# Reading a minibinder interface on 5-hydroxyisourate hydrolase

Our target was a bacterial 5-hydroxyisourate hydrolase: MNKLSCHVLDTSNGHPAANIVVKLFRLGSFECLAEETTNADGRAVFEGITLDKHNFTLRFLVQPYCEEQFGSSFFPMIDVHFTVADERNYHIPLLLSPYSYSSYRGS

Our starting design was a helical minibinder of 87 residues: GISEKEFVRVLLDLLALLIKMAEEAGDPEAFWEFFNSEEFRKLIRRFKREARRSGSLREAERVAEKYVREFRKLLNKIARRVARRRS

In silico complex, binder last:
């Protein structure tokens, strides 16, 4: 049973980004499999779900955060697509900046 | 001081450079740890304060150049620490 987590960091100030809603989908599906919100440490963990060997999307609903912190939101949302190829845990960090973002497979 | 538009321009240019520098280190953990460090928070806060107080865009750009050196030192320190943990 693999575990999925994510972590959002605001690069403009070096602090975690709390209260960002994050949704999980199979890639190409409109069915929301799970929804979590980043906590005070900028983390959200998707428990009680089973990730099969498929392609998935994490959708970060960053707009309210960006409007509050940056004064505007260039990104209405940020989708990170990733592949689950085995039964290990998956961690998807998001480095969020006013006009850019970076993601990668974390540990 | 400089205008808000000028400050934002300098800040975005600095952040773009820092992101490029961290990516060139080639270690995603060092990339994350650099931006999530207390040292980074202190440096970025000091930079913002000095840049906003600059009397011209050129002066703010010089402030940014000064802080790039400090950020590079911090990145190198963190990258070495992360690399040692993996060996």

Let's get our bearings at the site. The target offered a patch of strands carrying H7, L9, P93, L95 and S102, bordered by the turn around T11, S12, N13 and G14 and by a loop carrying P98 and Y99. From the binder's first helix, L12 lay against that loop and L15 met the turn. Its second helix laid F31, W32, F35 and N36 across the strands, and its third brought F40, R41, I44 and K48 up to the turn.

All the structures and binding effects we'll discuss were predicted by computation, and none was measured at the bench. Each variant was built from, and compared with, the best design up to that point, which we'll call the incumbent. Mutations always refer to the binder.

## 1. I19→Y

We begin in the first helix with I19→Y, which was predicted to impair binding. The isoleucine had only grazed target S97, S100 and S102, and with tyrosine the binder could not be placed reliably on the target. A large, rigid ring may have needed more room than this position offered. The starting design remained the incumbent.

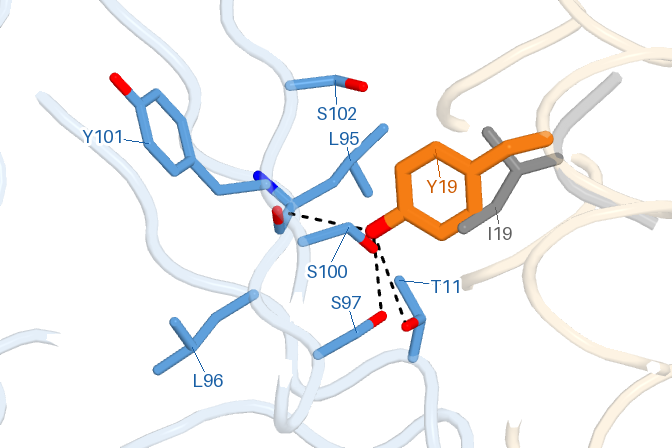
Here is I19→Y, with the old side chain in gray, the new one in orange, and target residues including S97, S100 and S102 in blue. Here and below, any dashes link polar atoms that lie close in one sampled model; only those that persist from model to model count as bonds in the text.

## 2. R41→M

In the third helix, R41→M was predicted to be strongly deleterious. Arginine had rested against target G14 and H15, hydrogen bonding to the G14 backbone and to H15. The variant gave no trustworthy model of the complex. Methionine is long and flexible too, but its side chain cannot donate hydrogen bonds, so the missing polar tip was a likely cause. R41 stayed.

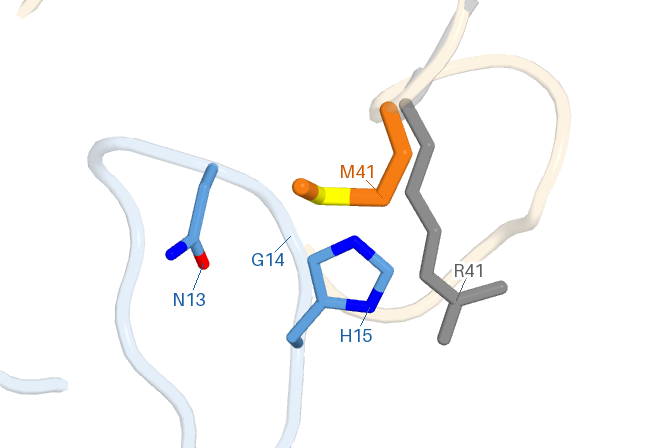
R41→M is shown beside target N13, G14 and H15, with the variant laid onto the earlier design's pose.

## 3. V8→R

Back in the first helix, V8→R was predicted to improve binding. The binder's valine had made no consistent contact with the target, whereas arginine reached far enough to brush target F70 and G71. That light touch was a thin explanation, and it may also have helped to put a charged group at a probably exposed edge. This variant became the incumbent.

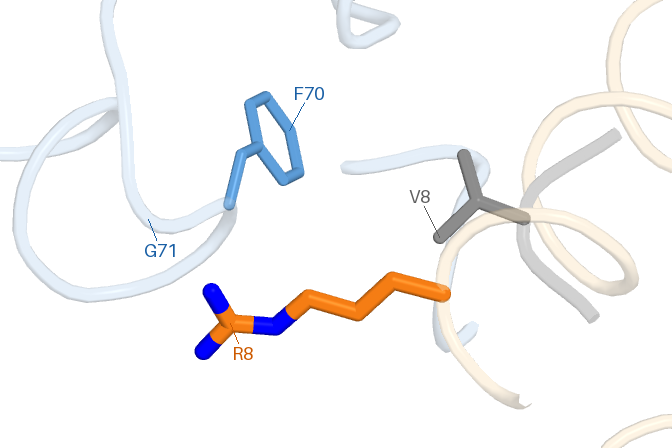
V8→R appears with target F70 and G71.

## 4. F35→T

For F35→T, in the second helix, the prediction was a large impairment of binding. Phenylalanine had sat against target T11 and L95. Threonine still met both and added target L9, but binder F31 lost touch with target S102, and binder F40 with target T11. Notice that keeping the same partners did not guarantee the same fit: the ring probably filled space and supported its neighbors as a small polar residue could not. F35 was retained.

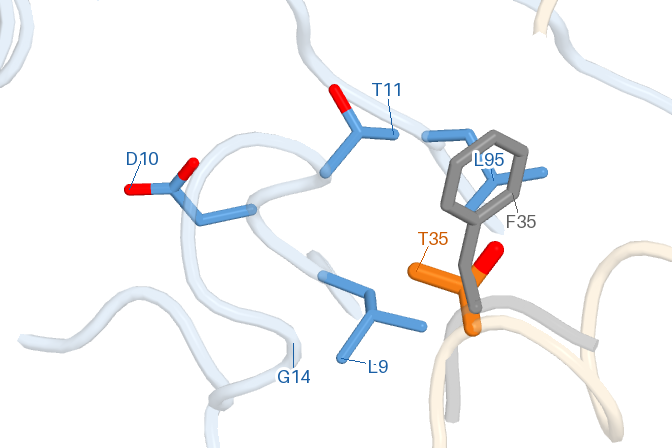
F35→T is drawn among target L9, D10, T11, G14 and L95.

## 5. N36→Y

One residue along, N36→Y was predicted to impair binding severely. Asparagine had lain against target L9, and with tyrosine no dependable binding arrangement emerged. The simplest reading was that the helix ran too close to the target here to admit an aromatic ring. The incumbent stood.

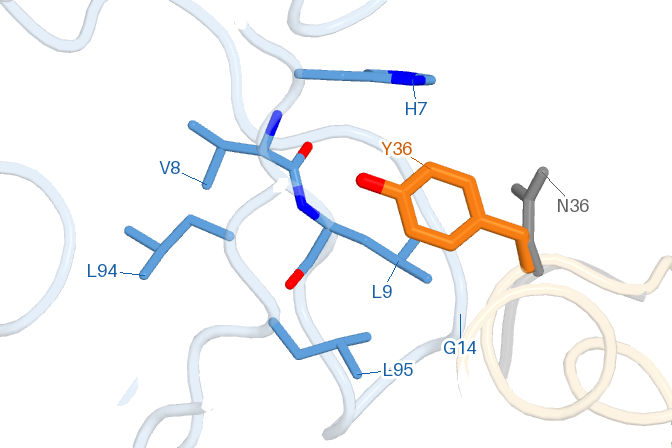
N36→Y is overlaid on the earlier design's pose, near target H7, L9, G14 and L95.

## 6. F31→M

On the same helix, F31→M was predicted to be highly beneficial. Phenylalanine had contacted target L95 and S102, while methionine contacted just L95, so no new partner accounted for the gain. Perhaps a flexible hydrophobic chain fitted around the leucine better than a flat ring did, letting the helix settle. M31 joined R8 in the incumbent.

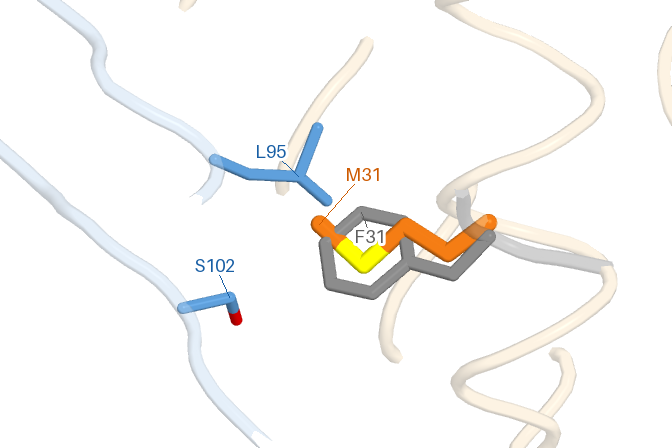
F31→M is shown with target L95 and S102.

## 7. N36→A

Returning to position 36, we come to N36→A, which was predicted to be beneficial. Alanine met target L9, just as asparagine had. A methyl group suits a leucine surface, and it avoids the cost of stripping water from an amide. Taken with the tyrosine result, this suggested a tight spot that preferred something small and nonpolar. A36 was carried forward.

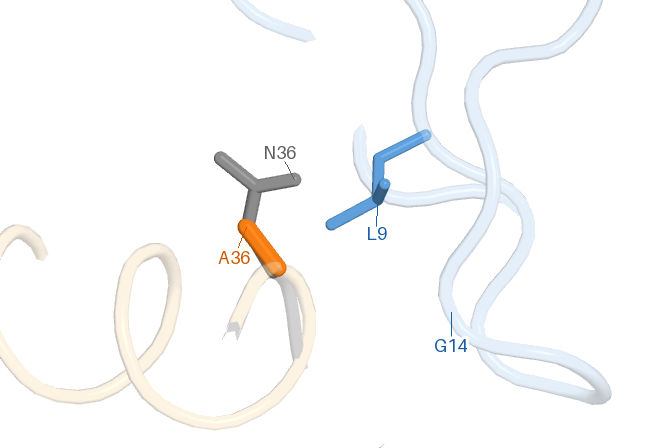
N36→A appears beside target L9 and G14.

## 8. I19→L

The mutation I19→L was predicted to be neutral. In the incumbent, isoleucine skimmed target T11, S97 and S100, while leucine sat more firmly against L95, S100, Y101 and S102. Elsewhere, binder M31 gained target Y104, and binder W32 lost target L94. These shifts may have offset one another. The position seemed to accept either aliphatic shape, though it had not accepted tyrosine, and I19 stayed.

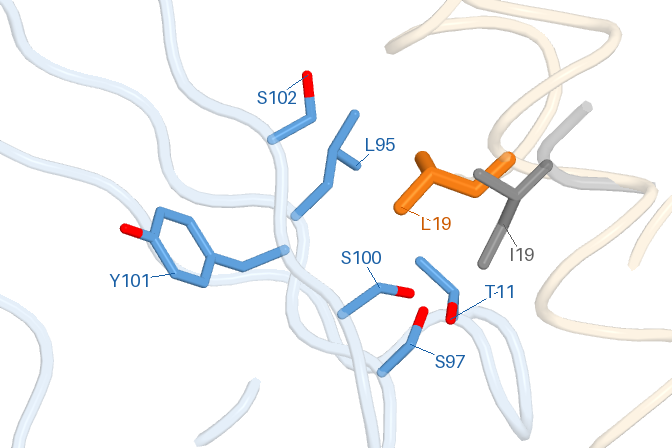
I19→L is drawn with target T11, L95, S97, S100, Y101 and S102.

## 9. F40→Y

With F40→Y, in the third helix, predicted binding was essentially unchanged. Both rings lay against target G14, where the lack of a side chain leaves the backbone accessible. Tyrosine also formed a hydrogen bond to the backbone of target T11. Why no gain? A hydroxyl gives up bonds to water to make such a contact, and the exchange may have been about even. The incumbent kept F40.

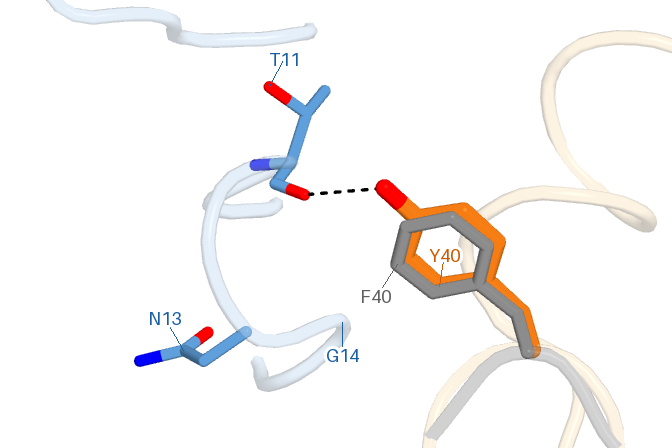
F40→Y is shown next to target T11, N13 and G14.

## 10. K48→R

Farther along that helix, K48→R was predicted to have no appreciable effect. Lysine had donated a hydrogen bond to the backbone of target S12, and arginine did the same. Either long, positively charged side chain apparently had the reach for this job, so K48 remained.

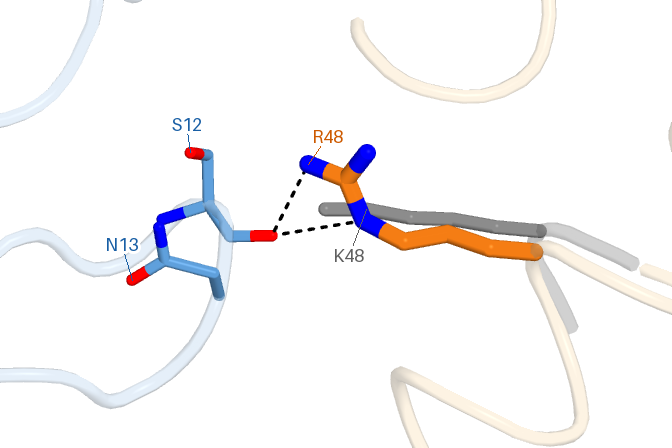
K48→R appears with target S12 and N13.

## 11. L15→E

In the first helix, L15→E was predicted to be deleterious. Leucine had rested on target S12. Glutamate kept that contact, reached target P98 and hydrogen bonded to target T11. Binder I19 also settled against T11, while binder W32 lost target L94. Despite the added contacts, partly burying a negative charge probably cost more than the hydrogen bond returned. The variant was set aside.

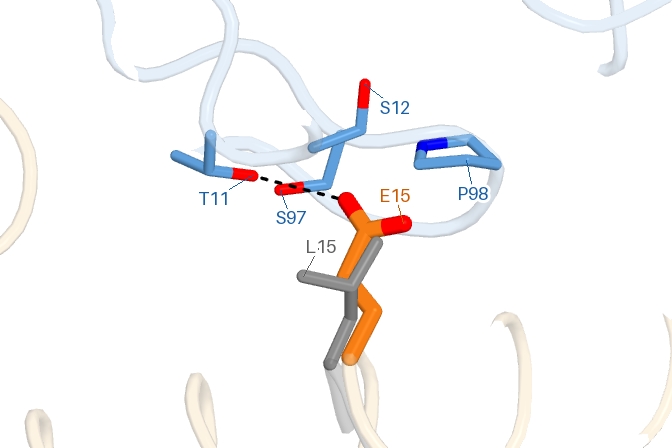
L15→E is drawn among target T11, S12, S97 and P98.

## 12. L15→R

What about the opposite charge? L15→R was predicted to impair binding greatly. Where leucine had fitted against target S12, arginine left us without a reliable complex to inspect. Since both charges fared poorly, the position seemed to prefer a nonpolar side chain, and arginine's length may have added crowding. L15 stayed.

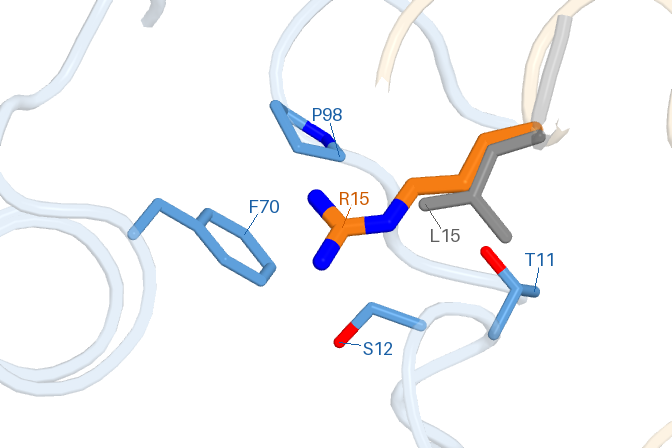
L15→R is shown with target T11, S12, F70 and P98.

## 13. R41→A

Back at position 41, R41→A was predicted to be deleterious. Arginine had lain along target G14 and H15 and bonded to the G14 backbone, whereas alanine made only glancing contact with target N13 and H15. Both replacements tried here removed the side chain's hydrogen bond donors, which supported a role for that chemistry. The contacts did not explain why methionine, in an earlier incumbent, had suffered more. R41 was kept.

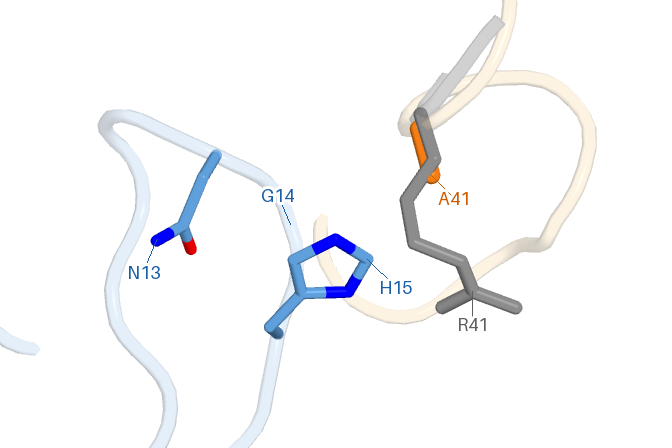
R41→A appears beside target N13, G14 and H15.

## 14. W32→F

In the second helix, W32→F came out neutral in the prediction. Tryptophan had spread over target H7, V8, L9, P93, L94, L95 and Y104. Phenylalanine gave up V8 and L94 but held the rest. The smaller aromatic ring apparently covered the part of this patch that mattered most. With nothing gained, the incumbent retained W32.

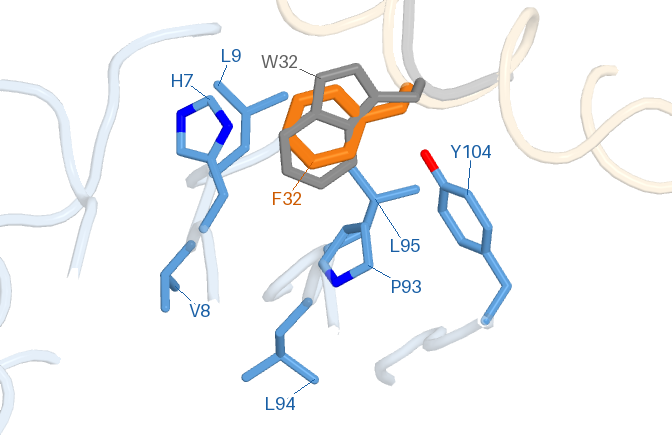
W32→F is drawn with target H7, V8, L9, P93, L94, L95 and Y104.

## 15. L12→G

Now consider L12→G, in the first helix, which was predicted to improve binding. Leucine had pressed against target P98 and Y99, and glycine scarcely reached them. Along the same helix, however, binder R8 closed onto target G71, binder L15 onto target T11, and binder I19 onto target S100, although binder W32 lost target L94.

Glycine usually costs a helix some stability, so this deserves a moment. The leucine may have acted as a spacer, and removing it may have let the rest of the helix draw closer. G12 entered the incumbent.

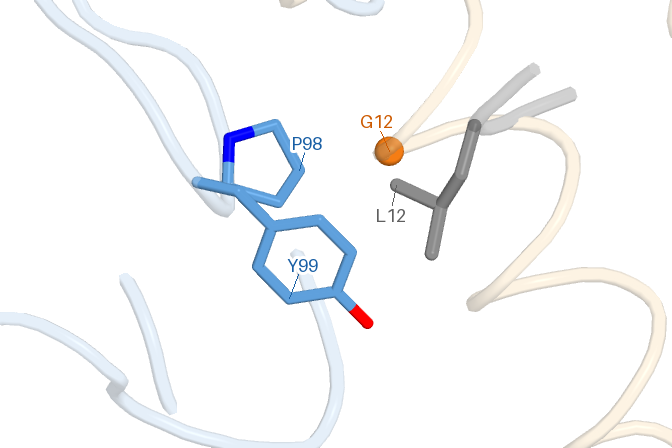
L12→G is shown next to target P98 and Y99.

## 16. F40→G

In the third helix, F40→G was predicted to be severely deleterious. The phenylalanine had covered target T11 and G14, and without it the binder found no convincing placement. Glycine probably left a gap over the turn and may have loosened the helix as well. Recall that tyrosine had been tolerated, which also pointed to a need for the ring. F40 remained.

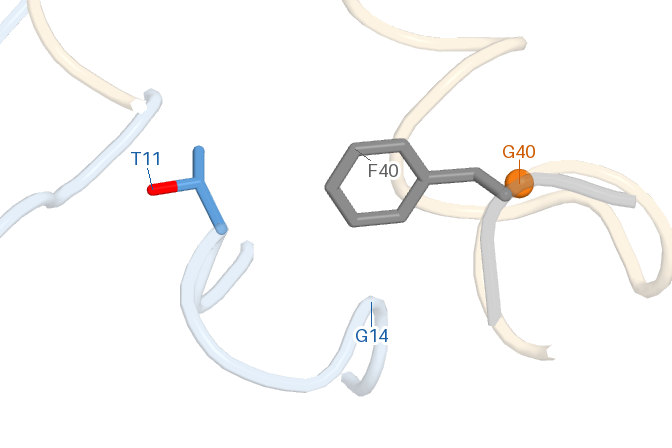
F40→G is superimposed on the earlier design's pose, beside target T11 and G14.

## 17. I44→H

One helical turn later, I44→H was predicted to impair binding. Isoleucine had lightly touched target S12 and N13. Histidine made a hydrogen bond to the S12 backbone, but binder F40 lost its contact with target T11. The new bond may have come at the expense of the neighboring ring's fit. The incumbent kept I44.

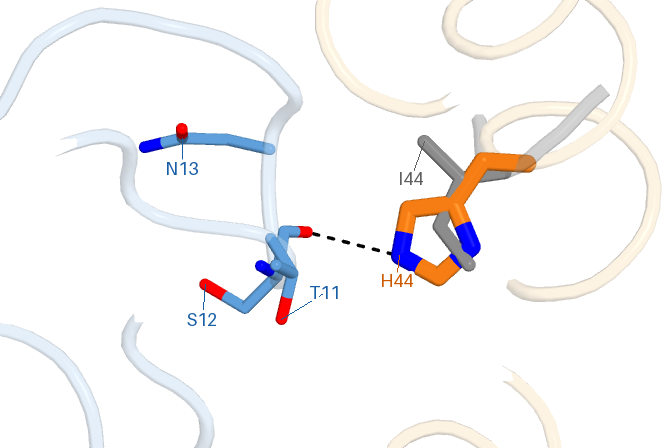
I44→H appears with target T11, S12 and N13.

## 18. R8→I

At the edge of the interface, R8→I was predicted to leave binding about the same. Arginine had leaned on target G71, and isoleucine leaned on target F70 instead. A positive charge therefore seemed unnecessary here. Both residues reached the target where the original valine had not, which may have been what counted. R8 stayed.

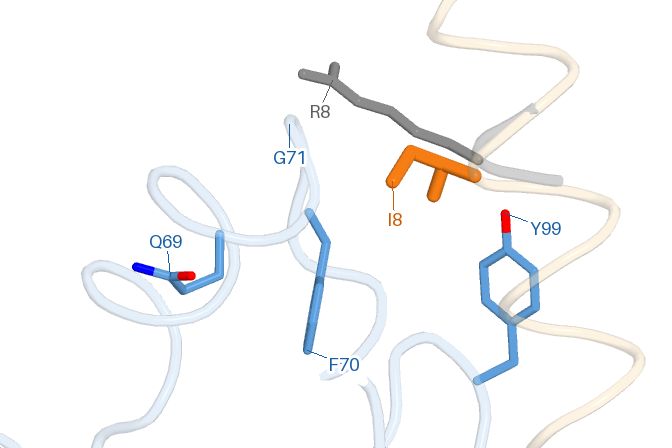
R8→I is drawn with target Q69, F70, G71 and Y99.

## 19. G12→F

At position 12 again, G12→F was predicted to be deleterious. Where glycine had hardly met target P98 and Y99, phenylalanine lay against both and against target F70. Yet binder R8, L15 and I19 lost their respective contacts with target G71, T11 and S100, the very ones gained when leucine was removed. That reversal strengthened the inference that bulk here held the first helix away. G12 was retained.

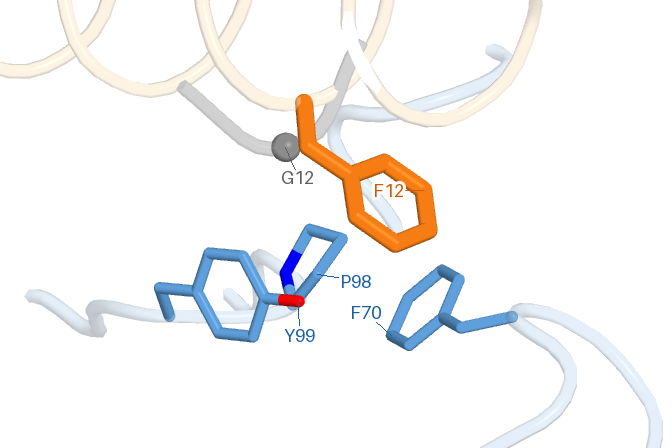
G12→F is shown beside target F70, P98 and Y99.

## The final design and what this target wanted

The best design overall was V8→R/L12→G/F31→M/N36→A, and its sequence was: GISEKEFRRVLGDLLALLIKMAEEAGDPEAMWEFFASEEFRKLIRRFKREARRSGSLREAERVAEKYVREFRKLLNKIARRVARRRS

It was predicted to bind far better than the starting design, and its interface was modelled with confidence. In that model, binder M31 lay against target L95, S102 and Y104, binder P28 also met Y104, and binder E23 hydrogen bonded to S102.

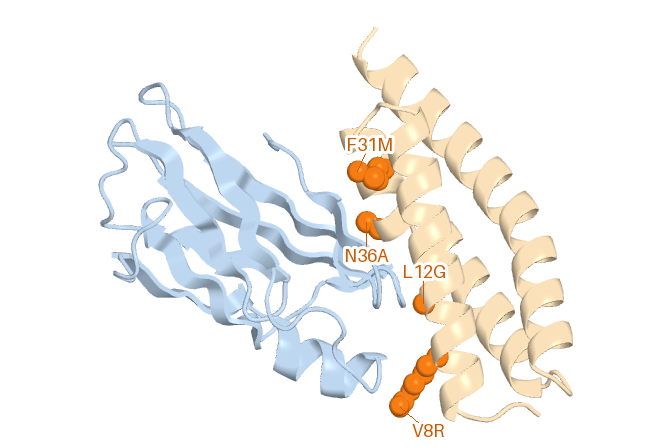
The whole final complex shows the target in pale blue and the binder in pale orange, with side chains that differ from the start as orange spheres.

So what should we take away? The predictions favored a hydrophobic face on the second helix, covering the target's L9 and L95. That meant an aromatic ring at binder position 32, either tryptophan or phenylalanine, together with phenylalanine at 35, flexible methionine at 31 and small alanine at 36.

At the target's turn, they favored an aromatic ring at binder position 40 and long hydrogen bond donors reaching the target backbone: arginine at 41, and lysine or arginine at 48. Along the first helix, they favored glycine at 12, leucine at 15 and isoleucine or leucine at 19, with either arginine or isoleucine at 8.

The predictions argued against bulk at 12, tyrosine at 19 or 36, charge at 15, histidine at 44, and removing the rings at 35 and 40 or the arginine at 41. An added hydrogen bond never sufficed to improve predicted binding in these variants. What the predictions seemed to reward was a side chain that fitted its own space and let its neighbors reach the target too.